# Interface substitutions in an antibody Fv designed against RbcX

A tyrosine at the end of a helix is the most distinctive residue of this site on the chaperonin-like RbcX protein of Streptophyta. Serines and glutamines precede it, and a second helical stretch presents an arginine, a small hydrophobic patch and several acidic residues. The binder is an antibody Fv. All structures and binding outcomes described here are computed predictions, not measurements.

Target sequence: MFVPGFGEKSPEAKAADSLHNFFTFTALKIVLSQLQSYNPDAYKDLMEFAQKSPLKDGDEFVHQLMRVSPQHKTLAMRILEVRSAYASEDFEWDNVQKLSKKRMEESNTKVLREFLQQSSGMS

Starting design: VH: DVQLKQSGPGLVQPSQSLSITCTVSGFSSRLLVIHWVRQSPGKGLEWLGVILSDDEKSYNAAFISRLTISKDNSKSQVFFKMNSLQANDTGIYYCGRDRLTNDIAYWGQGTSVTVSS VL: DIQMTQTTSSLSASLGDRVTISCRASQDINDRLNWYQQKPDGTVKLLIYYAGGLQSGVPSRFSGSGSGTDYSLTISNLEQEDIATYFCQQDYLAPLTFGGGTKLEIK

Modelled complex:
């Protein structure tokens, strides 16, 4: 439960933080996918960095990538550009809402069914 | 709506150059990633090349010696130029916008190009 | 270069049918497979990306499946507007390459 004034972020702010990291690492995947097809040497360099790095904080990931070399800085700038474009132009915002609602309905039914099955003493 | 509009000549003499302009509308992103693909009776669909968001280019090796792709982000235009056309270059030339996931999601109307033999 | 093979060049089916179009890659392409529809007037649109992702605005009767080297496009409940040529295309490694196409006709 969110309670204003207790120093905790609102539910929407927490969700926005999660989406921010999601879009950052989605942009990383998009850039890697493009490099694999068109620039295998750059793909190898970015993949090696990504394999050694925590994929937790998107901004920290990009910051550390910028420090590796001029080539890595160029890749980091591309990740930031792709992140913004993907979130604003290609991401299916309405579809996420629909899928989330459907998943919750299906999950609620499944959870209740499993409880009723266990309550009958069969498990 | 995203639209790609192509302009350029349809009839070309042997050894001449082909120039096509692809204009993107209905999409305000500065990240223009545009592929060029042609379709010919003898070879079907052939990918010619791509210009990426950071102006990096990748060309099909079969065309790299005579193909130039460039763009003007301020006009949302991508330019295709191919030199030294021959009869087997006859076909339909398409530009297509990448949705940043390596798929060509939006296609231009095509430019029918005939190279007289 | 990665060769994309669609062994069926022409396919005839009835309205309401379920049809499957096959595509084979000359090597593993890690699901980097797209499907395109080309209408008789030359209009091309993306149907399926990344082997199974449905493009926005494409009817849910279209679906993609497969992995590795073998991929399929399925059209359920075939409609008159589905008269077209269907192309698979790999984007795993440049040069990007297309299958030869499968022309779908409704009898």
């Amino acid at each position: 439960m969110f309670v204003p004034g207790f120093g905790e972020k609102s539910p929407e702010a927490k969700a926005a933080d999660s989406l921010h990291n999601f879009f950052t690492f989605t942009a990383l995947k998009i850039v890697l996918s493009q490099l694999q097809s068109y620039n295998p040497d750059a793909y190898k360099d970015l993949m090696e960095f990504a394999q050694k790095s925590p994929l937790k904080d998107g901004d920290e990931f990009v910051h550390q990538l910028m420090r590796v070399s001029p080539q890595h800085k160029t890749l980091a700038m591309r990740i930031l550009e792709v992140r913004s474009a993907y979130a604003s132009e290609d991401f299916e915002w309405d579809n996420v809402q629909k899928l989330s609602k459907k998943r919750m309905e299906e999950s609620n039914t499944k959870v209740l069914r499993e409880f009723l099955q266990q309550s009958s003493g069969m498990s | 709506d995203v639209q790609l509009k192509q302009s350029g000549p349809g009839l070309v003499q042997p050894s001449q150059s082909l120039s096509i302009t692809c204009t993107v509308s209905g999409f305000s992103s500065r990240l223009l990633v545009i592929h060029w693909v042609r379709q010919s009776p003898g070879k079907g669909l052939e990918w010619l090349g791509v210009i990426l968001s950071d102006d990096e280019k990748s060309y099909n090796a079969a065309f790299i010696s005579r193909l130039t792709i460039s763009k003007d982000n301020s006009k949302s235009q991508v330019f295709f130029k191919m030199n030294s056309l021959q009869a087997n270059d006859t076909g339909i030339y398409y530009c297509g916008r990448d949705r940043l996931t390596n798929d060509i999601a939006y296609w231009g109307q095509g430019t029918s190009v005939t190279v007289s033999s | 270069d990665i060769q994309m093979t669609q062994t069926t060049s022409s396919l005839s089916a009835s309205l309401g049918d379920r049809v499957t179009i096959s595509c084979r890659a000359s090597q593993d392409i890690n699901d980097r497979l797209n499907w395109y529809q080309q209408k008789p007037d030359g209009t091309v649109k993306l149907l399926i990306y990344y082997a199974g992702g449905l493009q926005s605005g494409v009817p849910s009767r279209f679906s993609g499946s497969g992995s590795g080297t073998d991929y399929s496009l399925t059209i359920s409940n075939l409609e008159q507007e589905d008269i077209a040529t269907y192309f698979c295309q790999q984007d795993y490694l440049a040069p990007l390459t297309f299958g030869g196409g499968t022309k779908l006709e409704i009898k």

Binder residues are marked HC (heavy chain) or LC (light chain), and unmarked residues belong to the target. Numbering runs sequentially along each chain and follows no antibody scheme.

(1) The first candidate combines HC V50F in CDR-H2 with LC S56H in CDR-L2. HC Val50 rests against Tyr38, while LC Ser56 only grazes Glu92. Due to these substitutions, the predicted interaction is undermined, and the starting design is kept. The candidate has no reliable pose. Phenylalanine may crowd Tyr38, but the two changes cannot be separated.

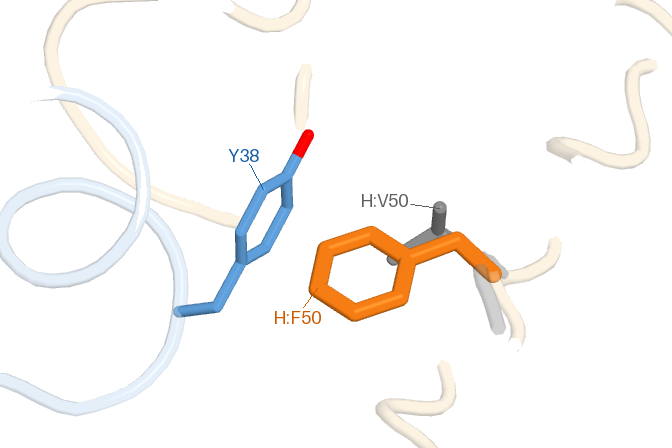
HC V50F beside Tyr38, with the variant laid onto the earlier pose, the old side chain in gray, the new in orange and the target in blue. Each close-up shows one of several predicted models, with close polar atoms joined by dashes; the discussion ignores those that don't recur across predictions.

(2) HC L31Y replaces a CDR-H1 leucine that lies against Glu81, Val82 and Ala85. The substitution is predicted to be an improvement and is carried forward. The tyrosine keeps the Val82 contact and hydrogen-bonds to Gln34. Elsewhere, HC Glu56 gains a salt bridge to Arg78, and HC Leu100 meets Tyr86. Tyrosine probably suits this position because its ring covers nonpolar surface while its hydroxyl reaches a polar partner.

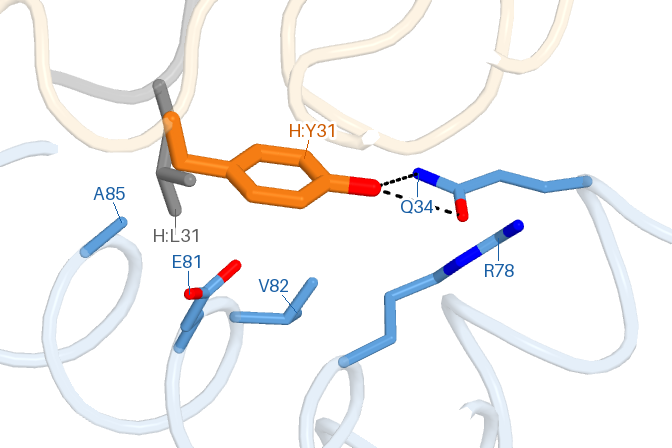
HC L31Y with Gln34, Arg78, Glu81, Val82 and Ala85.

(3) LC R32T in CDR-L1 is paired with LC S56Y. LC Arg32 hydrogen-bonds to Ser37 and to both the backbone and side chain of Ser33, whereas LC Ser56 hardly reaches Glu92. For this pair, the computed verdict is strongly unfavorable, and neither is kept. No dependable pose emerges. Threonine is plausibly too short to replace the arginine's bonds, although the new tyrosine may also contribute.

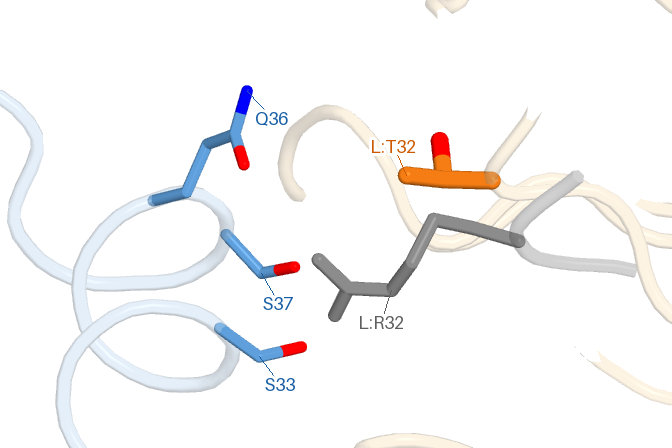
LC R32T with Ser33, Gln36 and Ser37.

(4) HC S28Q lengthens a CDR-H1 serine whose backbone hydrogen-bonds to Glu89. It leaves the modelled hold on the target about as it was, and the serine stays. The glutamine merely brushes Glu89, and HC Tyr31 loses its contacts with Gln34 and Val82. The contacts do not explain why these losses cost so little.

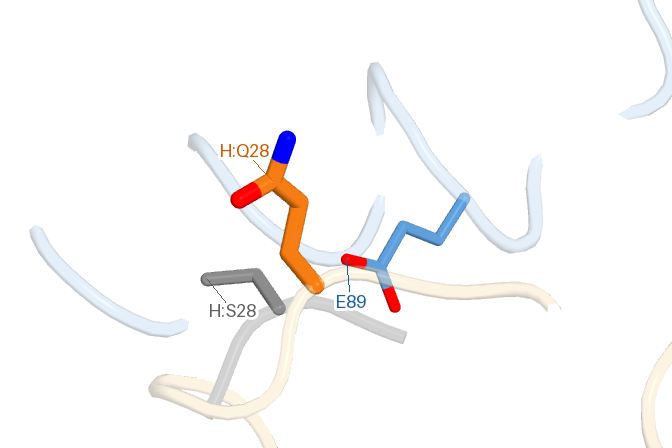
HC S28Q beside Glu89.

(5) HC D54S in CDR-H2 and HC R97M in CDR-H3 each remove a charge. HC Asp54 forms a salt bridge with Arg78, and HC Arg97 at this stage makes only marginal contact with Asp90. Predicted affinity falls far below that of the best design so far, and the pair is dropped. No pose can be trusted. Losing the charge pair with Arg78 is a reasonable explanation, but it is not tested alone.

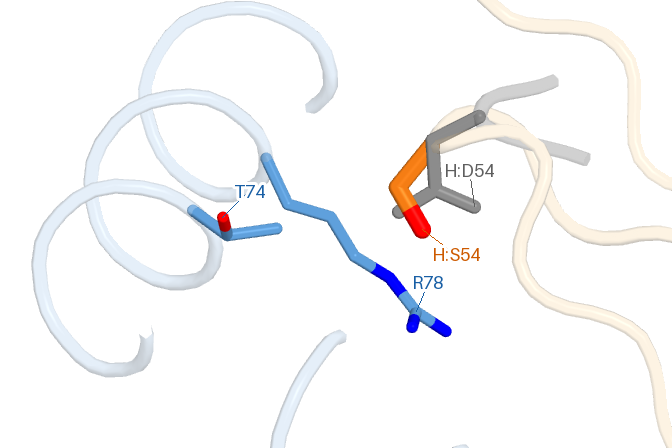
HC D54S with Thr74 and Arg78.

(6) HC N102F in CDR-H3 accompanies LC Y92S in CDR-L3. HC Asn102 hydrogen-bonds to the Ser33 backbone, Ser37 and Tyr38, and also leans on Tyr38. LC Tyr92 lies against Gln36 and bonds to Ser37 through its backbone. This candidate is predicted to be a much weaker binder and is set aside. Its pose is unresolved. Phenylalanine cannot make the amide's hydrogen bonds, and serine offers Gln36 little surface, so either could be responsible.

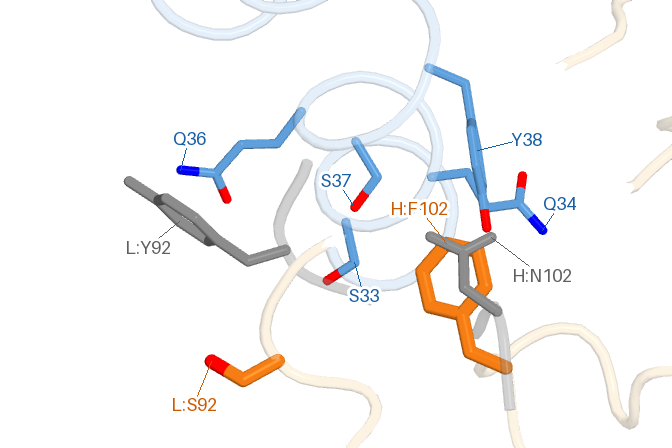
HC N102F and LC Y92S with Ser33, Gln34, Gln36, Ser37 and Tyr38.

(7) LC D91N and LC Y92L alter adjacent CDR-L3 residues. Both original residues bond to Ser37 through their backbones, and the tyrosine also contacts Gln36. Due to these substitutions, the computed interaction is reinforced, and both are carried forward. The new residues make the same contacts, which leaves the gain unexplained. Removing a charge or trimming the ring might let the loop sit more comfortably.

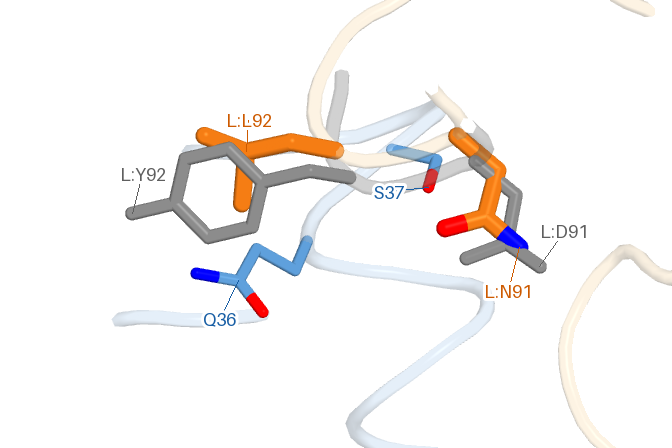
LC D91N and LC Y92L with Gln36 and Ser37.

(8) HC Y31V is combined with HC E56Y in CDR-H2. HC Tyr31 bonds to Gln34 and covers Val82 and Ala85, while HC Glu56 bonds to Asn39 and forms a salt bridge with Arg78. The pair is a predicted setback and is not retained. The valine contacts Glu81 and Ala85, and the new tyrosine lies against Tyr38 and Asn39, bonding to the Tyr38 backbone. These contacts apparently fail to repay the lost Gln34 bond and salt bridge.

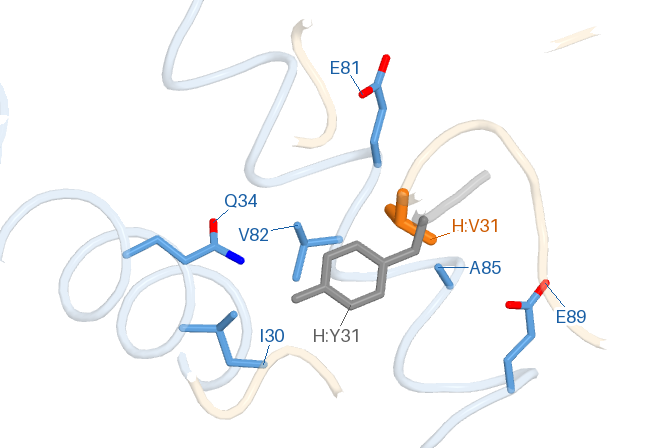
HC Y31V with Ile30, Gln34, Glu81, Val82, Ala85 and Glu89.

(9) LC L96P replaces a CDR-L3 leucine that lightly touches Tyr38. Here the predicted binding verdict is strongly unfavorable, so the leucine remains. The proline makes no lasting target contact. HC Tyr31 gains a bond to Arg78 and HC Arg99 engages Asp90, but HC Tyr31 leaves Ala85, HC Leu100 leaves Asp90, and HC Asn102 loses its bond to Ser37. Such scattered changes suggest that proline disturbs the loop or its fit against the heavy chain.

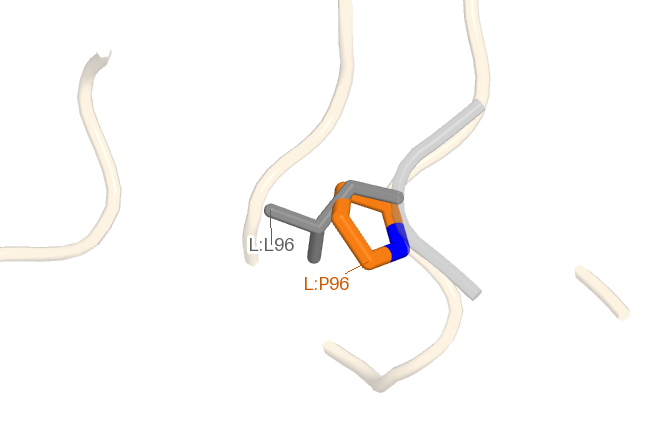
LC L96P, with the old binder laid onto the new pose and no target residue near enough to be drawn.

(10) LC L93T changes a CDR-L3 leucine that only skims Gln36 and Ser37. It leaves the predicted hold far looser than in the best design so far and is discarded. Threonine skims the same residues, but HC Leu100 loses Ile30 and Asp90, and LC Arg32 loses its bond to the Ser33 backbone. A larger hydrophobic side chain may support the surrounding loops.

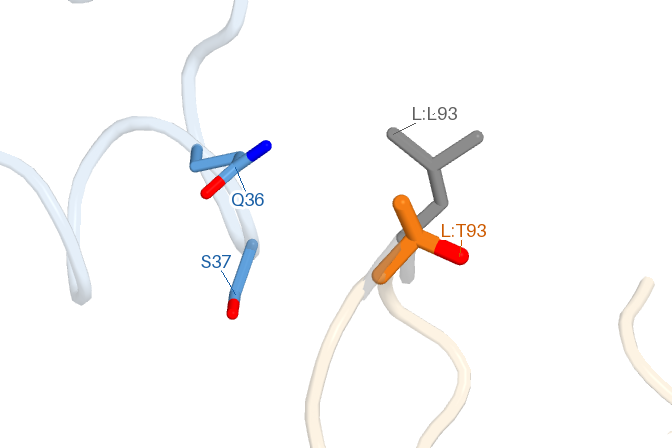
LC L93T with Gln36 and Ser37.

(11) HC L100V and HC T101G shrink neighbouring CDR-H3 side chains. The leucine contacts Ile30, Tyr86 and Asp90, and the threonine grazes Ile30 and Ser33. Predicted affinity increases, and both substitutions are carried forward. The valine sits against Ala85, Tyr86, Glu89 and Asp90, with a backbone bond to Asp90, while the glycine just reaches Ile30 and Asp90. HC Ser29 gains contact with Ala85 and bonds to Glu89, although HC Asn102 gives up its Ser37 bond and Tyr38 contacts. Together, the smaller residues may let the heavy chain settle closer to the acidic helix.

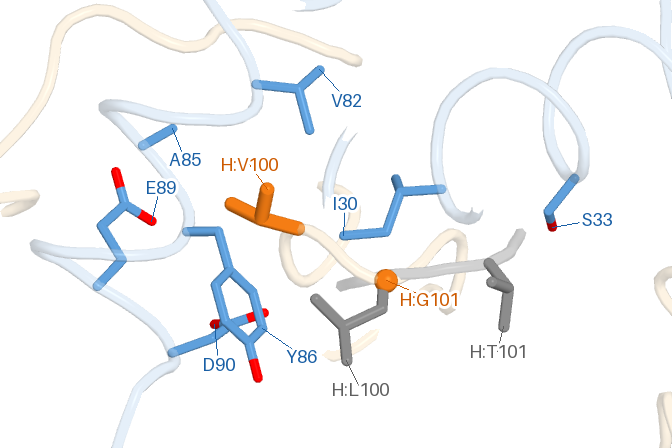
HC L100V and HC T101G with Ile30, Ser33, Val82, Ala85, Tyr86, Glu89 and Asp90.

(12) LC I29V in CDR-L1 is paired with LC L92Y, which restores the original tyrosine. LC Ile29 has no persistent target contact, and LC Leu92 contacts Gln36 and bonds to Ser37 through its backbone. The candidate is expected to bind much more weakly and is dropped. Contacts at both positions are unchanged, yet HC Phe27 and HC Val100 lose Glu89, and HC Arg99 loses its salt bridge with Asp90. A preference for leucine would agree with candidate 7, but neither comparison isolates it.

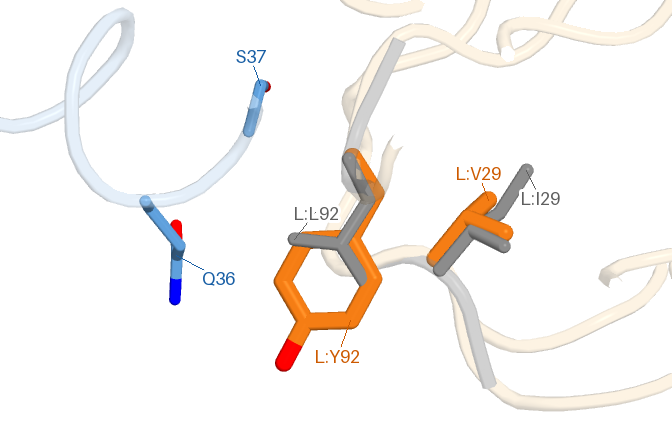
LC I29V and LC L92Y with Gln36 and Ser37.

(13) LC L93I exchanges the leucine at the edge of Gln36 and Ser37 for its isomer. The predicted interaction is essentially undisturbed, and the leucine is kept. Isoleucine retains a faint contact with Ser37. Since it branches near the backbone as threonine does, the loss in candidate 10 more likely reflects polarity or size than branching.

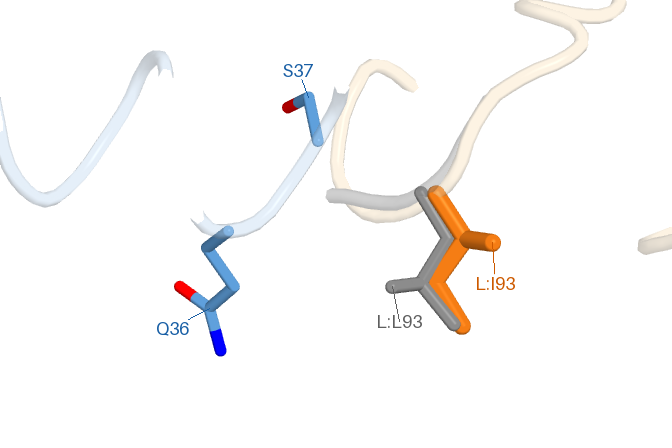
LC L93I with Gln36 and Ser37.

(14) HC L52F and HC S58A alter CDR-H2 residues that both rest against Tyr38. The pair is predicted to be a wash and is not adopted. Both new residues still touch Tyr38, and the phenylalanine also reaches Gln34 and Arg78. However, HC Glu56 no longer lies against Asn39, and HC Arg99 loses its packing and salt bridge with Asp90. The gains and losses may cancel.

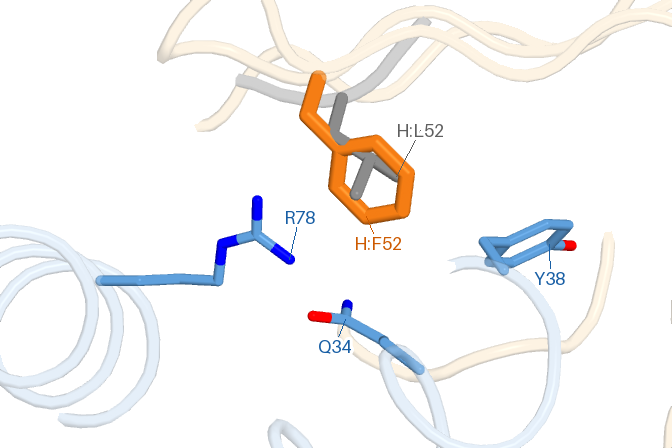
HC L52F with Gln34, Tyr38 and Arg78.

(15) LC L93I returns alongside LC A94V. LC Leu93 skims Gln36 and Ser37, while LC Ala94 touches Tyr38 and makes a backbone-to-backbone hydrogen bond with Ser37. The computed verdict is strongly unfavorable, and neither is kept. The isoleucine brushes Ser37, and the valine keeps Tyr38 but loses the backbone bond. Elsewhere, contacts form with Ile30 and Glu92, while others with Ser33, Asn39 and Glu89 disappear. Because LC L93I alone is neutral, the valine is the probable cause, perhaps because its bulk displaces the backbone from Ser37.

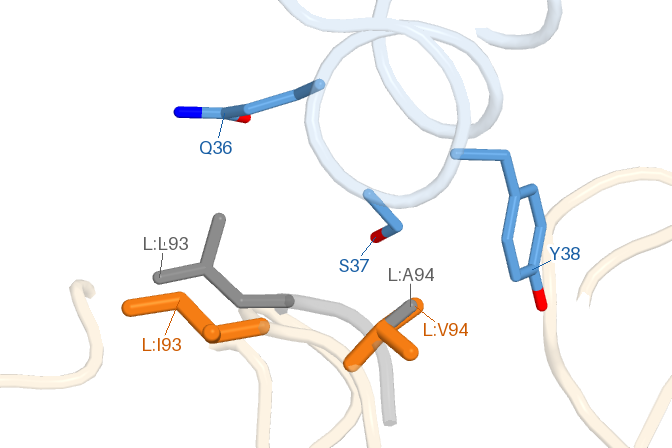
LC L93I and LC A94V with Gln36, Ser37 and Tyr38.

The best design overall is candidate 11, which carries HC L31Y, HC L100V, HC T101G, LC D91N and LC Y92L. It is predicted to bind far better than the starting design, and its interface is modelled with moderate confidence.

Final design: VH: DVQLKQSGPGLVQPSQSLSITCTVSGFSSRYLVIHWVRQSPGKGLEWLGVILSDDEKSYNAAFISRLTISKDNSKSQVFFKMNSLQANDTGIYYCGRDRVGNDIAYWGQGTSVTVSS VL: DIQMTQTTSSLSASLGDRVTISCRASQDINDRLNWYQQKPDGTVKLLIYYAGGLQSGVPSRFSGSGSGTDYSLTISNLEQEDIATYFCQQNLLAPLTFGGGTKLEIK

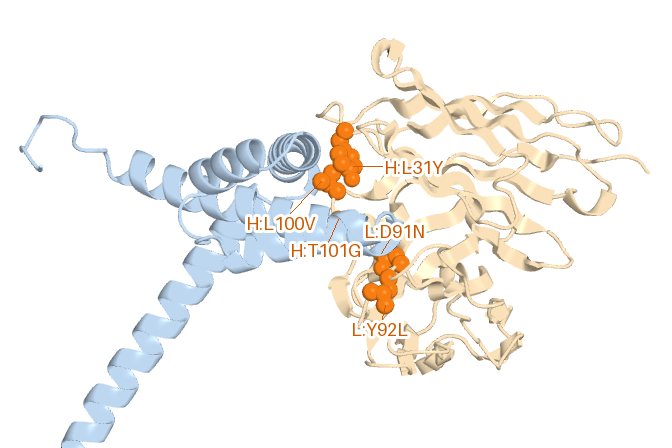
The whole final complex, with the target in pale blue, the binder in pale orange and the side chains that differ from the start as orange spheres.

The predictions favor a binder that surrounds Tyr38 while engaging both helical stretches. HC Trp47, HC Val50, HC Leu52, HC Ser58, LC Ala94 and LC Leu96 give the ring a largely nonpolar enclosure. The stretch from Ser33 to Ser37 calls for hydrogen-bonding partners, supplied by the side chains of LC Arg32, HC Tyr31 and HC Asn102 and by the backbones of LC Asn91, LC Leu92 and a small LC Ala94. On the other helix, the favored design offers HC Asp54 and HC Glu56 to Arg78, and HC Arg97 and HC Arg99 to Glu89 and Asp90, with compact residues at HC positions 100 and 101.

The predictions most directly disfavor proline at LC 96, threonine in place of leucine at LC 93, and valine at LC 94. Paired substitutions also argue, less conclusively, against enlarging HC Val50 or removing the polar partners of Ser33, Gln34 and Arg78. Even residues that scarcely reach the target deserve care, since they may position the loops that do.